The target is endoribonuclease YbeY from Nitrosomonas.

Target sequence: MSTNKQSDTSSQCELKLAIQFATDSIGVPNEQLFRKWVEAALNKPAEVVIRIVDIQEGEALNHQFRGKDAATNVLTFVYSDDAPLFGDIVLCAPIISGEAKQQGKELAAHYAHLTVHGILHLQGYDHISREDAAIMESLETKIITNLNYPDPYAILVTE

Starting binder sequence: MVEIEDGKPVVDLTEVPAKEIPEKIKEVLKENGGERVVFVFVKDGKVYLKSANEEQLKLAQLFIRALQKKKVYAQ

This is the structural model for those sequences.
């Protein structure tokens, strides 16, 4: 049986993706942007929920599952060891918006980086060691710049 | 247990006999104003969720999955 490869796939990875908008925050990317970013980063079959939340829910989740008293920009919950991958990515919109402003980044670019970051964690990348961090950051840079966003790790040298 | 932002607890019906579940649901809804309670059933090792509030259901589903996480990362 020959494969039918006429036309209908830009990606060969099976992806089941749901986006949950649990925030009223301004500037949250739409579902099509999240799908584009996930597909750019994913190289294995996966089922992923991305949930965008406000400060109170972000604080509650970070407290419950990491024992921290504050929200963080992204939480990635990994439920799988091998493909098909299974995970949840929680994005805290007010934190992300504040970071983008403080860092001088376009908001969509910051969401893209954090989304790709979470997808790489789901695929088994980490940044515990310096070597692992370099590998993960290099891959993030490649993916993000290929999406036509600035390198998220570029250092602006000032005089 | 994570308390849902809109203020209602998860009610576990696992040990309620099946024939009593409809009346127990009515009782809980009467006591709690109807729409803000998530009901949880555990049967044969599976978790079943029912809620009149779809956002509470989505959060409860995330919470249940995250209890069985292998890892969690911040950033």
């Amino acid at each position: 049986m020959s494969t039918n490869k006429q036309s209908d796939t830009s990606s060969q990875c099976e992806l089941k993706l749901a986006i949950q908008f649990a925030t009223d925050s301004i500037g949250v990317p739409n579902e099509q942007l999240f799908r584009k970013w996930v597909e750019a980063a994913l190289n294995k079959p996966a089922e992923v929920v991305i949930r965008i939340v406000d400060i109170q829910e972000g604080e509650a989740l970070n407290h419950q599952f990491r024992g921290k008293d504050a929200a963080t920009n992204v939480l990635t919950f990994v439920y799988s060891d091998d493909a098909p991958l299974f995970g949840d990515i929680v994005l805290c919109a007010p934190i992300i918006s504040g970071e983008a402003k403080q860092q001088g980044k376009e908001l969509a670019a910051h969401y893209a980086h954090l989304t790709v970051h979470g997808i790489l964690h789901l695929q088994g990348y980490d940044h515990i060691s310096r070597e692992d961090a370099a590998i993960m950051e290099s891959l993030e840079t490649k993916i993000i710049t290929n999406l036509n966003y600035p390198d998220p790790y570029a250092i602006l040298v000032t005089e | 247990m994570v308390e849902i932002e809109d203020g209602k607890p998860v009610v576990d019906l696992t040990e309620v006999p099946a024939k009593e579940i409809p009346e127990k649901i009515k009782e809980v809804l009467k006591e709690n104003g109807g729409e803000r309670v998530v009901f949880v059933f555990v049967k044969d090792g599976k978790v079943y969720l029912k809620s009149a509030n779809e956002e509470q259901l989505k959060l409860a589903q995330l919470f249940i999955r995250a209890l069985q996480k292998k890892k969690v990362y911040a950033q």

Every structure and every effect on binding described here is a computed prediction, not a measurement.

Problem 1. The starting binder is the first parent sequence. What happens when it receives leucine 62 to valine, arginine 65 to alanine, lysine 70 to tyrosine and alanine 74 to aspartate?

Solution. The combination is predicted to be very damaging and is discarded. The candidate has no reliable placement on the target, so only the old contacts offer clues. In the binder's second helix, Leu62 touches target Arg51 and Arg65 forms a salt bridge with target Asp88; in its fourth strand, Lys70 pairs with target Asp81. Removing both charge pairs plausibly contributes.

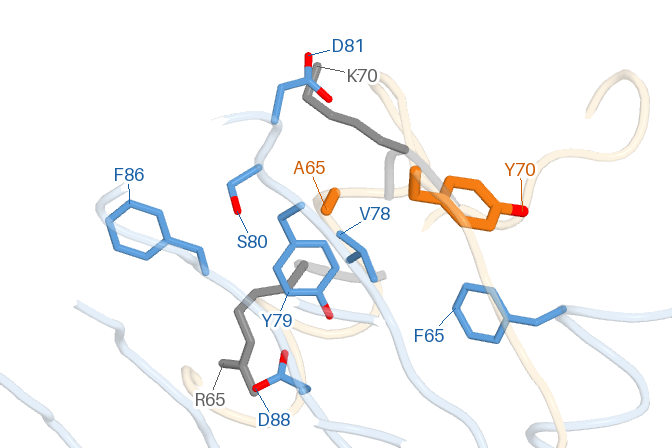
Lysine 70 to tyrosine and arginine 65 to alanine, with old side chains gray, new ones orange, and target residues, including Asp81 and Asp88, blue. The close-ups each come from a single predicted structure, whose polar contacts are dashed; the description keeps to bonds found in a majority of the models.

Problem 2. What follows from glutamate 55 to glutamine, leucine 67 to glutamate, lysine 71 to arginine and tyrosine 73 to phenylalanine?

Solution. The modelled interface deteriorates sharply, leaving the binder's position uncertain. Three mutations are conservative, but the other puts a charge where the helix's Leu67 rests against target Phe65, probably a poor match for an aromatic surface.

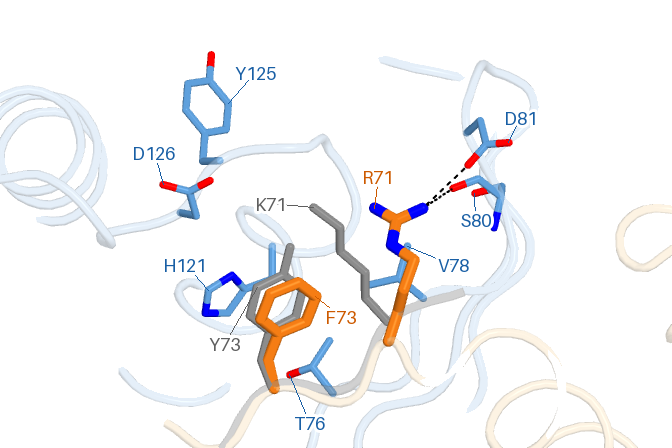
Tyrosine 73 to phenylalanine and lysine 71 to arginine, with target Thr76, Val78 and His121.

Problem 3. How does the binder fare with lysine 8 to asparagine, valine 38 to isoleucine, lysine 58 to glutamate and lysine 69 to glycine?

Solution. This candidate is computed to be favorable and becomes the parent sequence. In the second helix, Glu58 keeps the contact with target Gln20 and adds a salt bridge to target Arg51, which lysine would tend to repel. Gly69, in a loop, gives up close contact with target Phe65, Phe77 and Tyr79, while binder positions 8 and 38 make no lasting contact. The charge reversal is an appealing explanation, but it is not tested alone.

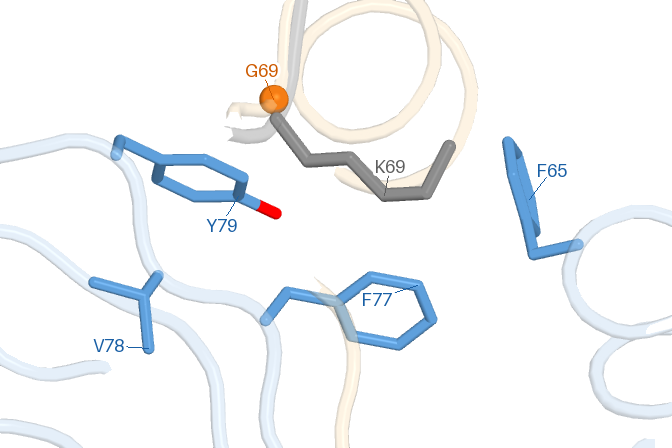
Lysine 69 to glycine, with target Phe65, Phe77 and Tyr79.

Problem 4. What is the effect of arginine 65 to valine, alanine 66 to threonine, glycine 69 to valine and lysine 70 to alanine?

Solution. They are predicted to destabilize the complex greatly, and no dependable arrangement emerges. The side chains that pair with target Asp88 and Asp81 are gone again, and threonine may crowd the spot where the helix's small Ala66 meets target Phe65 and Phe77.

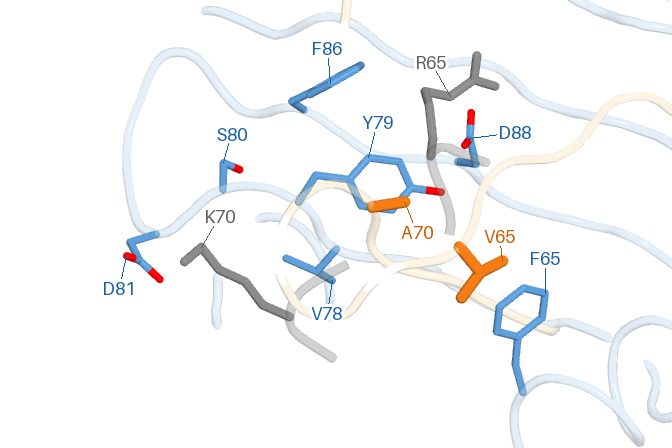
Arginine 65 to valine and lysine 70 to alanine, overlaid on the parent's pose, with target Asp81 and Asp88.

Problem 5. What comes of glutamate 58 to valine, arginine 65 to leucine, lysine 70 to arginine and valine 72 to tyrosine?

Solution. The set is computed to be highly unfavorable, with no trustworthy geometry. Hydrophobic side chains cannot replace the salt bridges to target Arg51 and Asp88. Tyrosine may also be too large where the strand's Val72 lies against target Arg66 and Phe77.

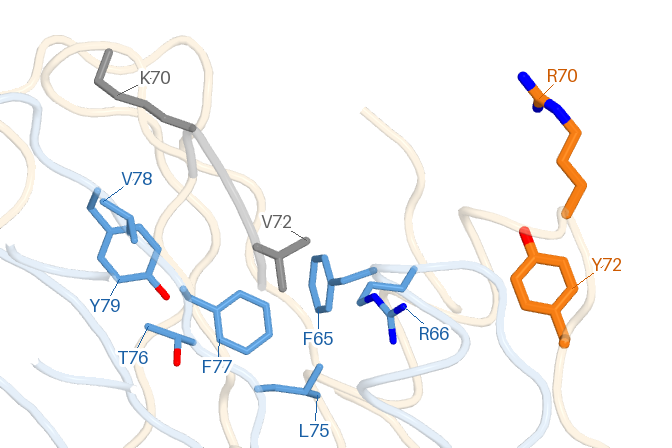
Valine 72 to tyrosine and lysine 70 to arginine, overlaid on the parent's pose, with target Arg66, Phe77 and Tyr79.

Problem 6. How does a candidate with glutamate 58 to arginine, leucine 59 to glutamine, leucine 62 to phenylalanine and valine 72 to leucine compare?

Solution. Its modelled interface deteriorates greatly. Binder Arg58 sits against target Arg51, replacing opposite charges with like ones, and neighboring Gln59 loses the contact with target Glu57. Binder Phe62 trades target Arg51 for Phe77, and binder Leu72 additionally reaches target Phe65 and Leu75. The extra hydrophobic contact apparently does not offset the losses.

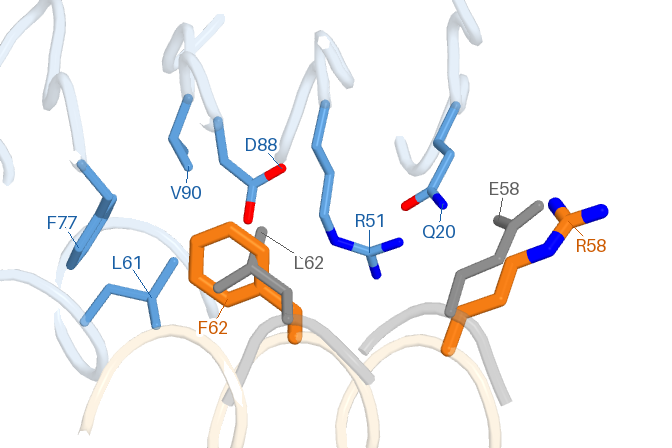
Leucine 62 to phenylalanine and glutamate 58 to arginine, with target Arg51, Leu61 and Phe77.

Problem 7. What do tyrosine 48 to histidine, glutamate 58 to glutamine, arginine 65 to asparagine and alanine 74 to glutamate do?

Solution. Together they are predicted to be severely damaging. The strand's Ala74 touches target Arg66, so glutamate might seem suitable, but the candidate cannot be placed well enough to show a pairing. Neutral amides at binder positions 58 and 65 probably substitute poorly for charges.

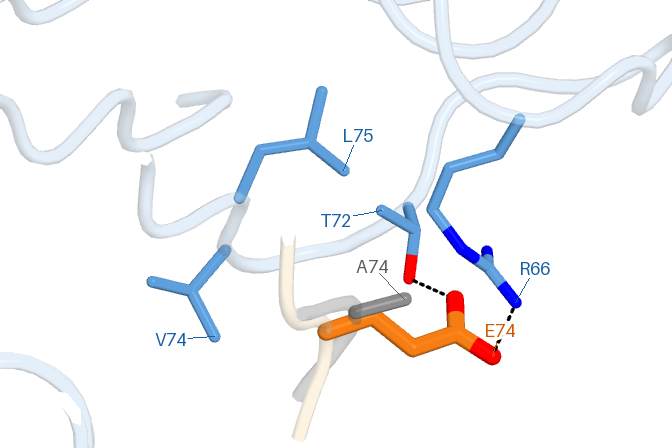
Alanine 74 to glutamate, with target Arg66 and Leu75.

Problem 8. What results from leucine 59 to asparagine, alanine 66 to aspartate, valine 72 to phenylalanine and tyrosine 73 to glutamine?

Solution. The result is computed to be very unfavorable, and the binding mode is unresolved. Binder Asp66 would bury a charge against target Phe65 and Phe77. The strand also loses the Tyr73 ring that lies on target Thr76, Val78 and His121. Either could be costly.

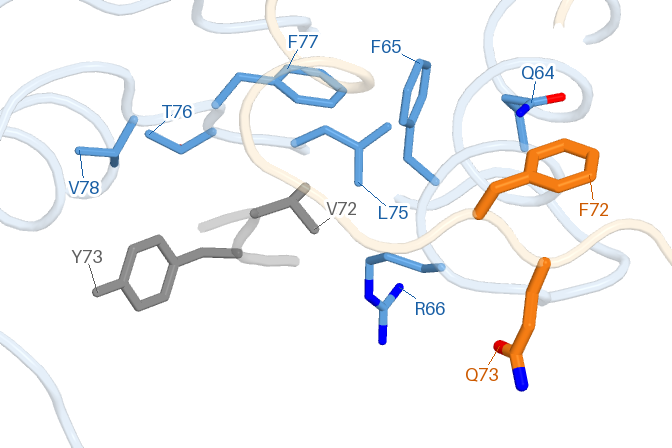
Tyrosine 73 to glutamine and valine 72 to phenylalanine, overlaid on the parent's pose, with target Thr76, Phe77 and Val78.

Problem 9. What happens with glutamate 15 to glycine, glutamate 31 to lysine, glutamine 56 to glutamate and phenylalanine 63 to tyrosine?

Solution. The modelled interface improves, and all four mutations enter the parent sequence. Only position 63, in the second helix, steadily touches the target. Tyrosine keeps an aromatic ring against target Gln64 and Phe65 and also meets target Leu61, while binder Gln75 gains contact with target Asn73. Tyr63 may be responsible, although the other mutations could act indirectly.

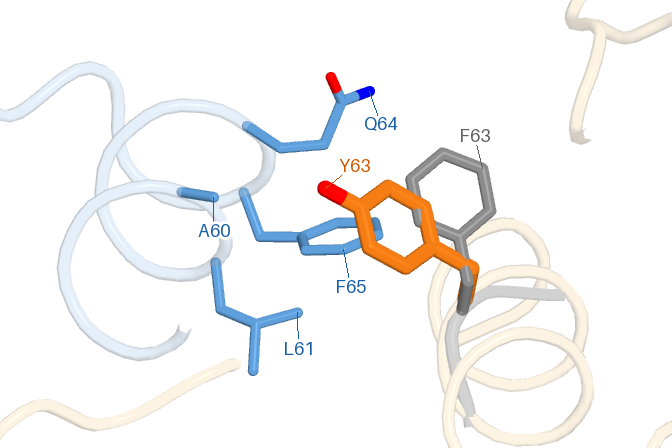
Phenylalanine 63 to tyrosine, with target Leu61, Gln64 and Phe65.

Problem 10. How does the complex respond to alanine 18 to methionine, leucine 62 to lysine, arginine 65 to histidine and alanine 74 to valine?

Solution. These mutations are predicted to destabilize it strongly, leaving no credible placement. Lysine brings a charge where binder Leu62 meets target Leu61 and Asp88. Histidine, shorter and mostly neutral, is unlikely to reproduce arginine's salt bridge to that aspartate.

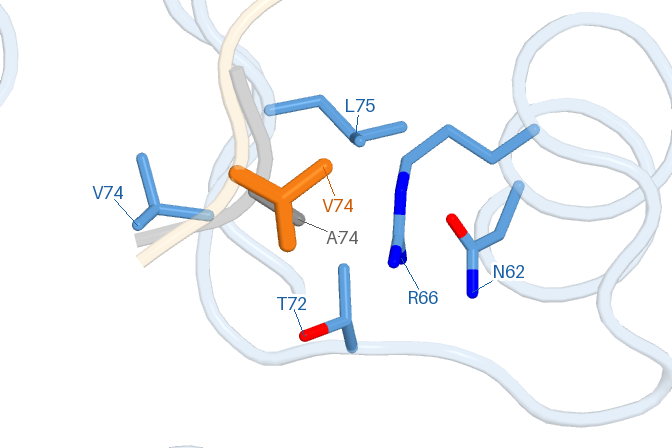
Alanine 74 to valine, with target Asn62, Arg66 and Leu75.

Problem 11. What follows from glutamate 58 to lysine, leucine 59 to arginine, lysine 71 to proline and glutamine 75 to asparagine?

Solution. This set is predicted to be highly damaging. The salt bridge to target Arg51 disappears. Proline has no backbone NH, and the strand loses its backbone hydrogen bond from position 71 to target Val78. At the binder's tip, Asn75 loses the hydrogen bonds to target Asn73, Val74 and His117, suggesting that the whole segment loosens.

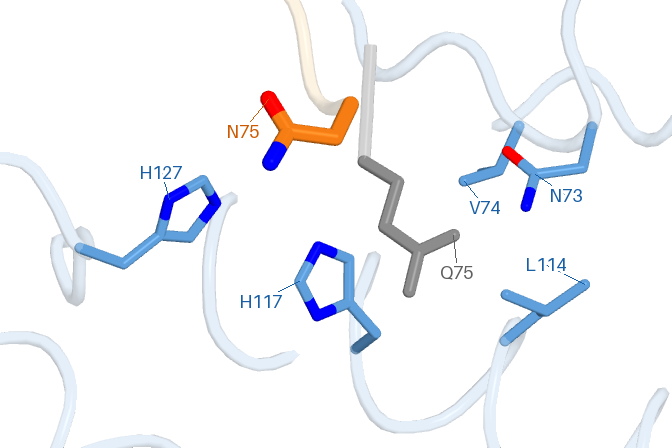
Glutamine 75 to asparagine, with target Asn73, Val74 and His117.

Problem 12. What is the effect of lysine 19 to tyrosine, tyrosine 48 to leucine, arginine 65 to asparagine and glutamine 75 to leucine?

Solution. The modelled interface deteriorates substantially. Target Phe86 loses contact with both position 19, in the binder's first helix, and position 65, which also stops pairing with target Asp88. Binder Leu75 still touches target Val74 and His117 and bonds through its backbone to target His127, but lacks glutamine's hydrogen bond to target Asn73. Both sites may contribute.

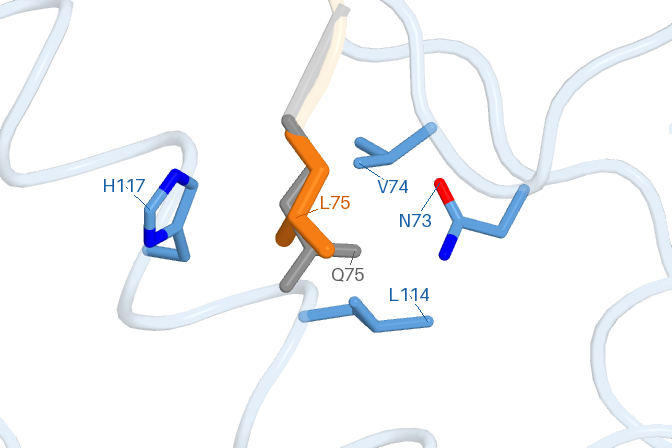
Glutamine 75 to leucine, with target Asn73, Val74 and His117.

Problem 13. What comes of lysine 19 to glutamate, arginine 65 to serine, tyrosine 73 to phenylalanine and alanine 74 to leucine?

Solution. The candidate is computed to be strongly unfavorable and finds no convincing position. Serine offers neither arginine's charge nor its reach across target Tyr79 and Phe86, and leucine may crowd target Arg66.

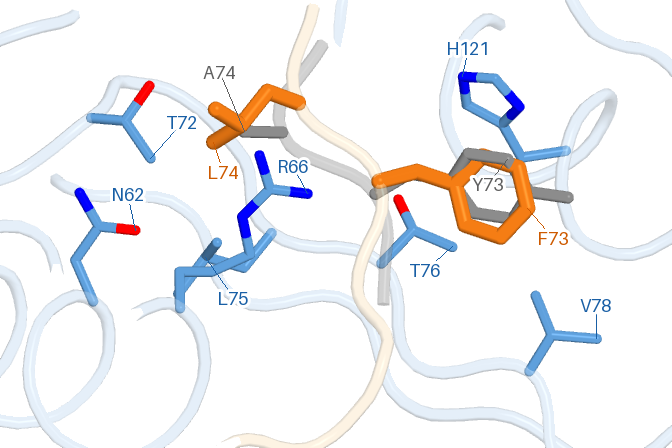
Tyrosine 73 to phenylalanine and alanine 74 to leucine, with target Arg66, Thr76 and His121.

Problem 14. What does proline 22 to alanine do alone?

Solution. It is predicted to be advantageous and joins the parent sequence. Neither residue, in the binder's first helix, holds a contact with the target, though binder Lys70 regains one with target Ser80. The contacts hardly explain the gain; alanine may simply suit the helix better.

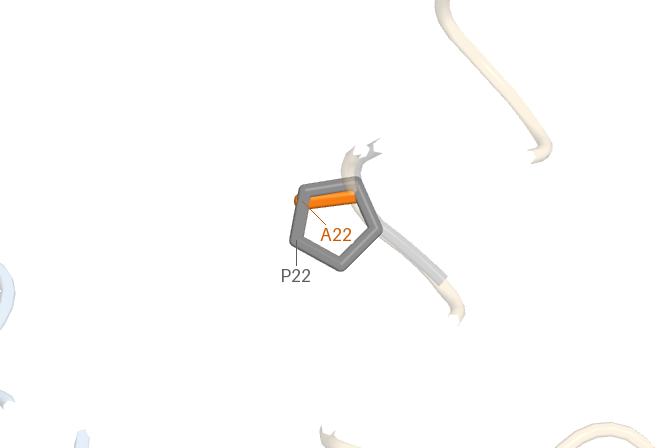
Proline 22 to alanine, with no target residue near enough to draw.

Problem 15. How does the binder fare with glycine 34 to asparagine, arginine 36 to glycine, isoleucine 38 to valine and valine 72 to lysine?

Solution. The mutations are predicted to destabilize the complex severely, and its arrangement becomes uncertain. Of the replaced residues, only Val72 steadily touches the target. Lysine there would put a positive charge beside target Arg66 and Phe77, although the other mutations could disturb the binder's fold.

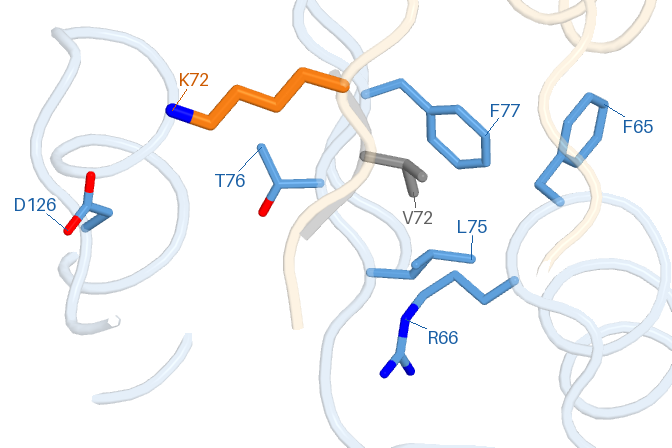
Valine 72 to lysine, with target Arg66 and Phe77.

Problem 16. What does lysine 70 to isoleucine do alone?

Solution. It is predicted to be very damaging. Isoleucine keeps the strand's backbone hydrogen bond to target Val78 and its contacts with target Tyr79 and Ser80, but loses the salt bridge to target Asp81. Elsewhere, binder Lys19 leaves target Phe86, and binder Tyr63 loses a hydrogen bond that the parent makes to target Gln64. Position 70 clearly matters, probably through its charge.

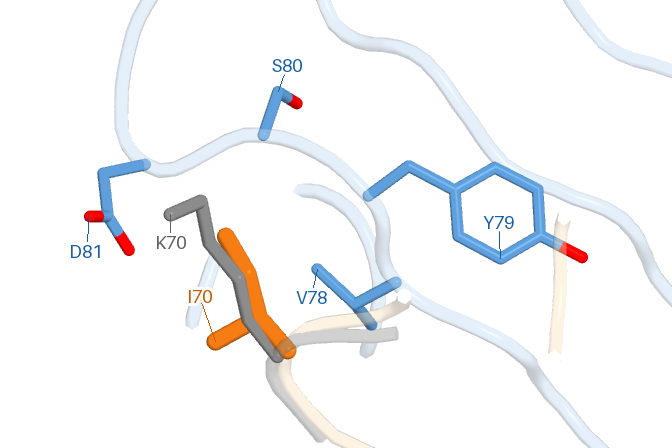
Lysine 70 to isoleucine, with target Val78, Tyr79, Ser80 and Asp81.

Problem 17. What results from alanine 18 to methionine, tyrosine 63 to tryptophan, arginine 65 to isoleucine and lysine 70 to isoleucine?

Solution. The modelled interface deteriorates drastically, with no reliable structure to inspect. Binder Ile70 is already costly alone, and Ile65 removes the partner of target Asp88 as well. The effect of tryptophan cannot be separated out.

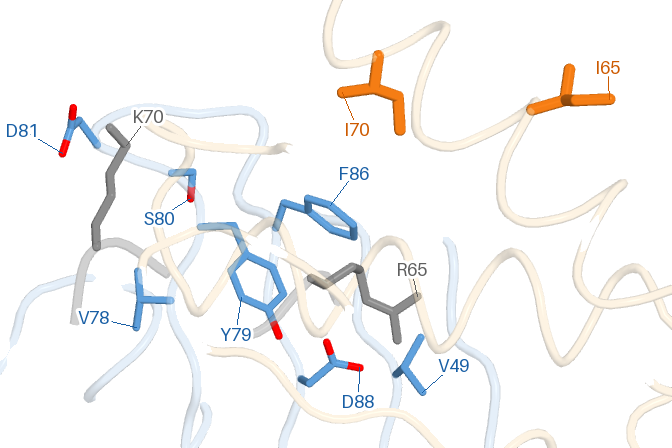
Lysine 70 to isoleucine and arginine 65 to isoleucine, overlaid on the parent's pose, with target Asp81 and Asp88.

Problem 18. What happens with alanine 18 to glycine, valine 72 to phenylalanine, tyrosine 73 to aspartate and glutamine 75 to tyrosine?

Solution. The outcome is computed to be highly unfavorable. The strand appears to slip by a residue: binder Phe72 takes over Tyr73's backbone bond to target Thr76 and its place on target Val78 and His121. Binder Asp73 pairs with target Arg66, but the terminal Tyr75 only grazes the target. A new salt bridge seemingly cannot compensate for the disrupted strand pairing.

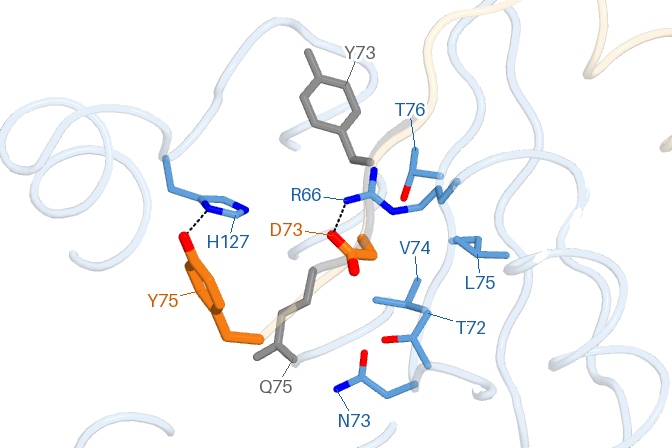
Tyrosine 73 to aspartate and glutamine 75 to tyrosine, with target Arg66, Asn73 and His127.

Problem 19. What follows from alanine 18 to proline, arginine 65 to serine, leucine 67 to phenylalanine and alanine 74 to serine?

Solution. The combination is predicted to be severely damaging, and the binder's placement is unresolved. Losing arginine's salt bridge to target Asp88 is again a plausible cause, though a bulkier neighbor for target Phe65 could also contribute.

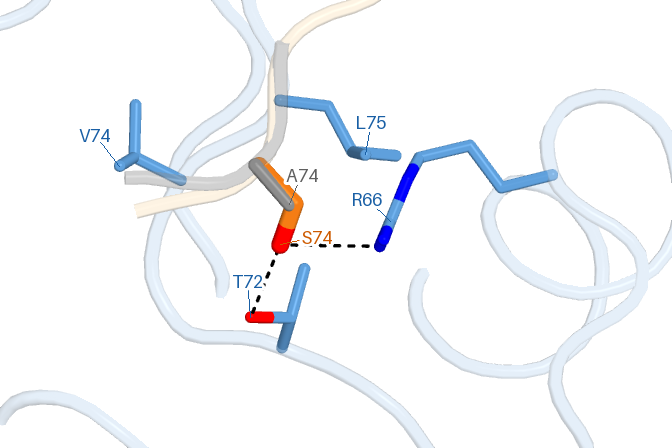
Alanine 74 to serine, with target Arg66 and Leu75.

The best predicted design is the candidate from Problem 14, which also carries the mutations from Problems 3 and 9. Its modelled interface improves greatly on the start and is predicted with confidence.

Final binder sequence: MVEIEDGNPVVDLTGVPAKEIAEKIKEVLKKNGGERVIFVFVKDGKVYLKSANEEELELAQLYIRALQGKKVYAQ

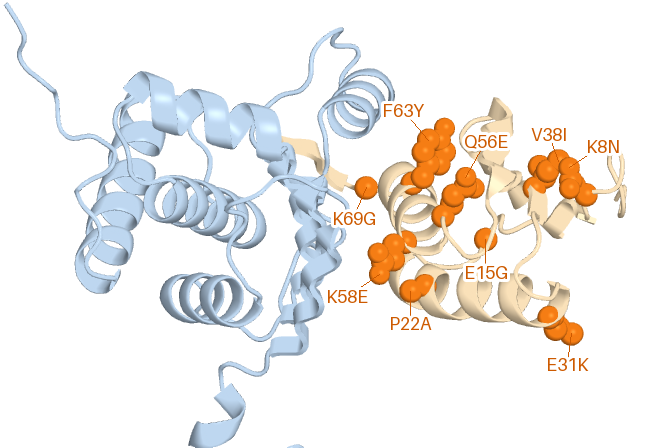
The whole final complex, with the target pale blue, the binder pale orange and side chains that differ from the start as orange spheres.

The predictions favor a binder that presents a helix and a strand with charges complementary to the target's: Glu58 for target Arg51, Arg65 for target Asp88, and Lys70 for target Asp81. Only Lys70 among these is tested alone, although every candidate that replaces Arg65 fares far worse.

Along the helix, they favor leucines at 59, 62 and 67, tyrosine at 63 and a small alanine at 66, together covering a patch around target Leu61, Phe65 and Phe77. Along the strand and tip, they favor backbone pairing with target Val74, Thr76 and Val78, supported by the binder's compact Val72, aromatic Tyr73, small Ala74 and hydrogen-bonding Gln75. Away from the interface, alanine is preferred to proline at binder position 22.

With the caution that most mutations come in groups, the predictions argue against removing the three salt bridges, placing new charges on the hydrophobic patch, enlarging the small contact residues, or interrupting the pairing strand with proline.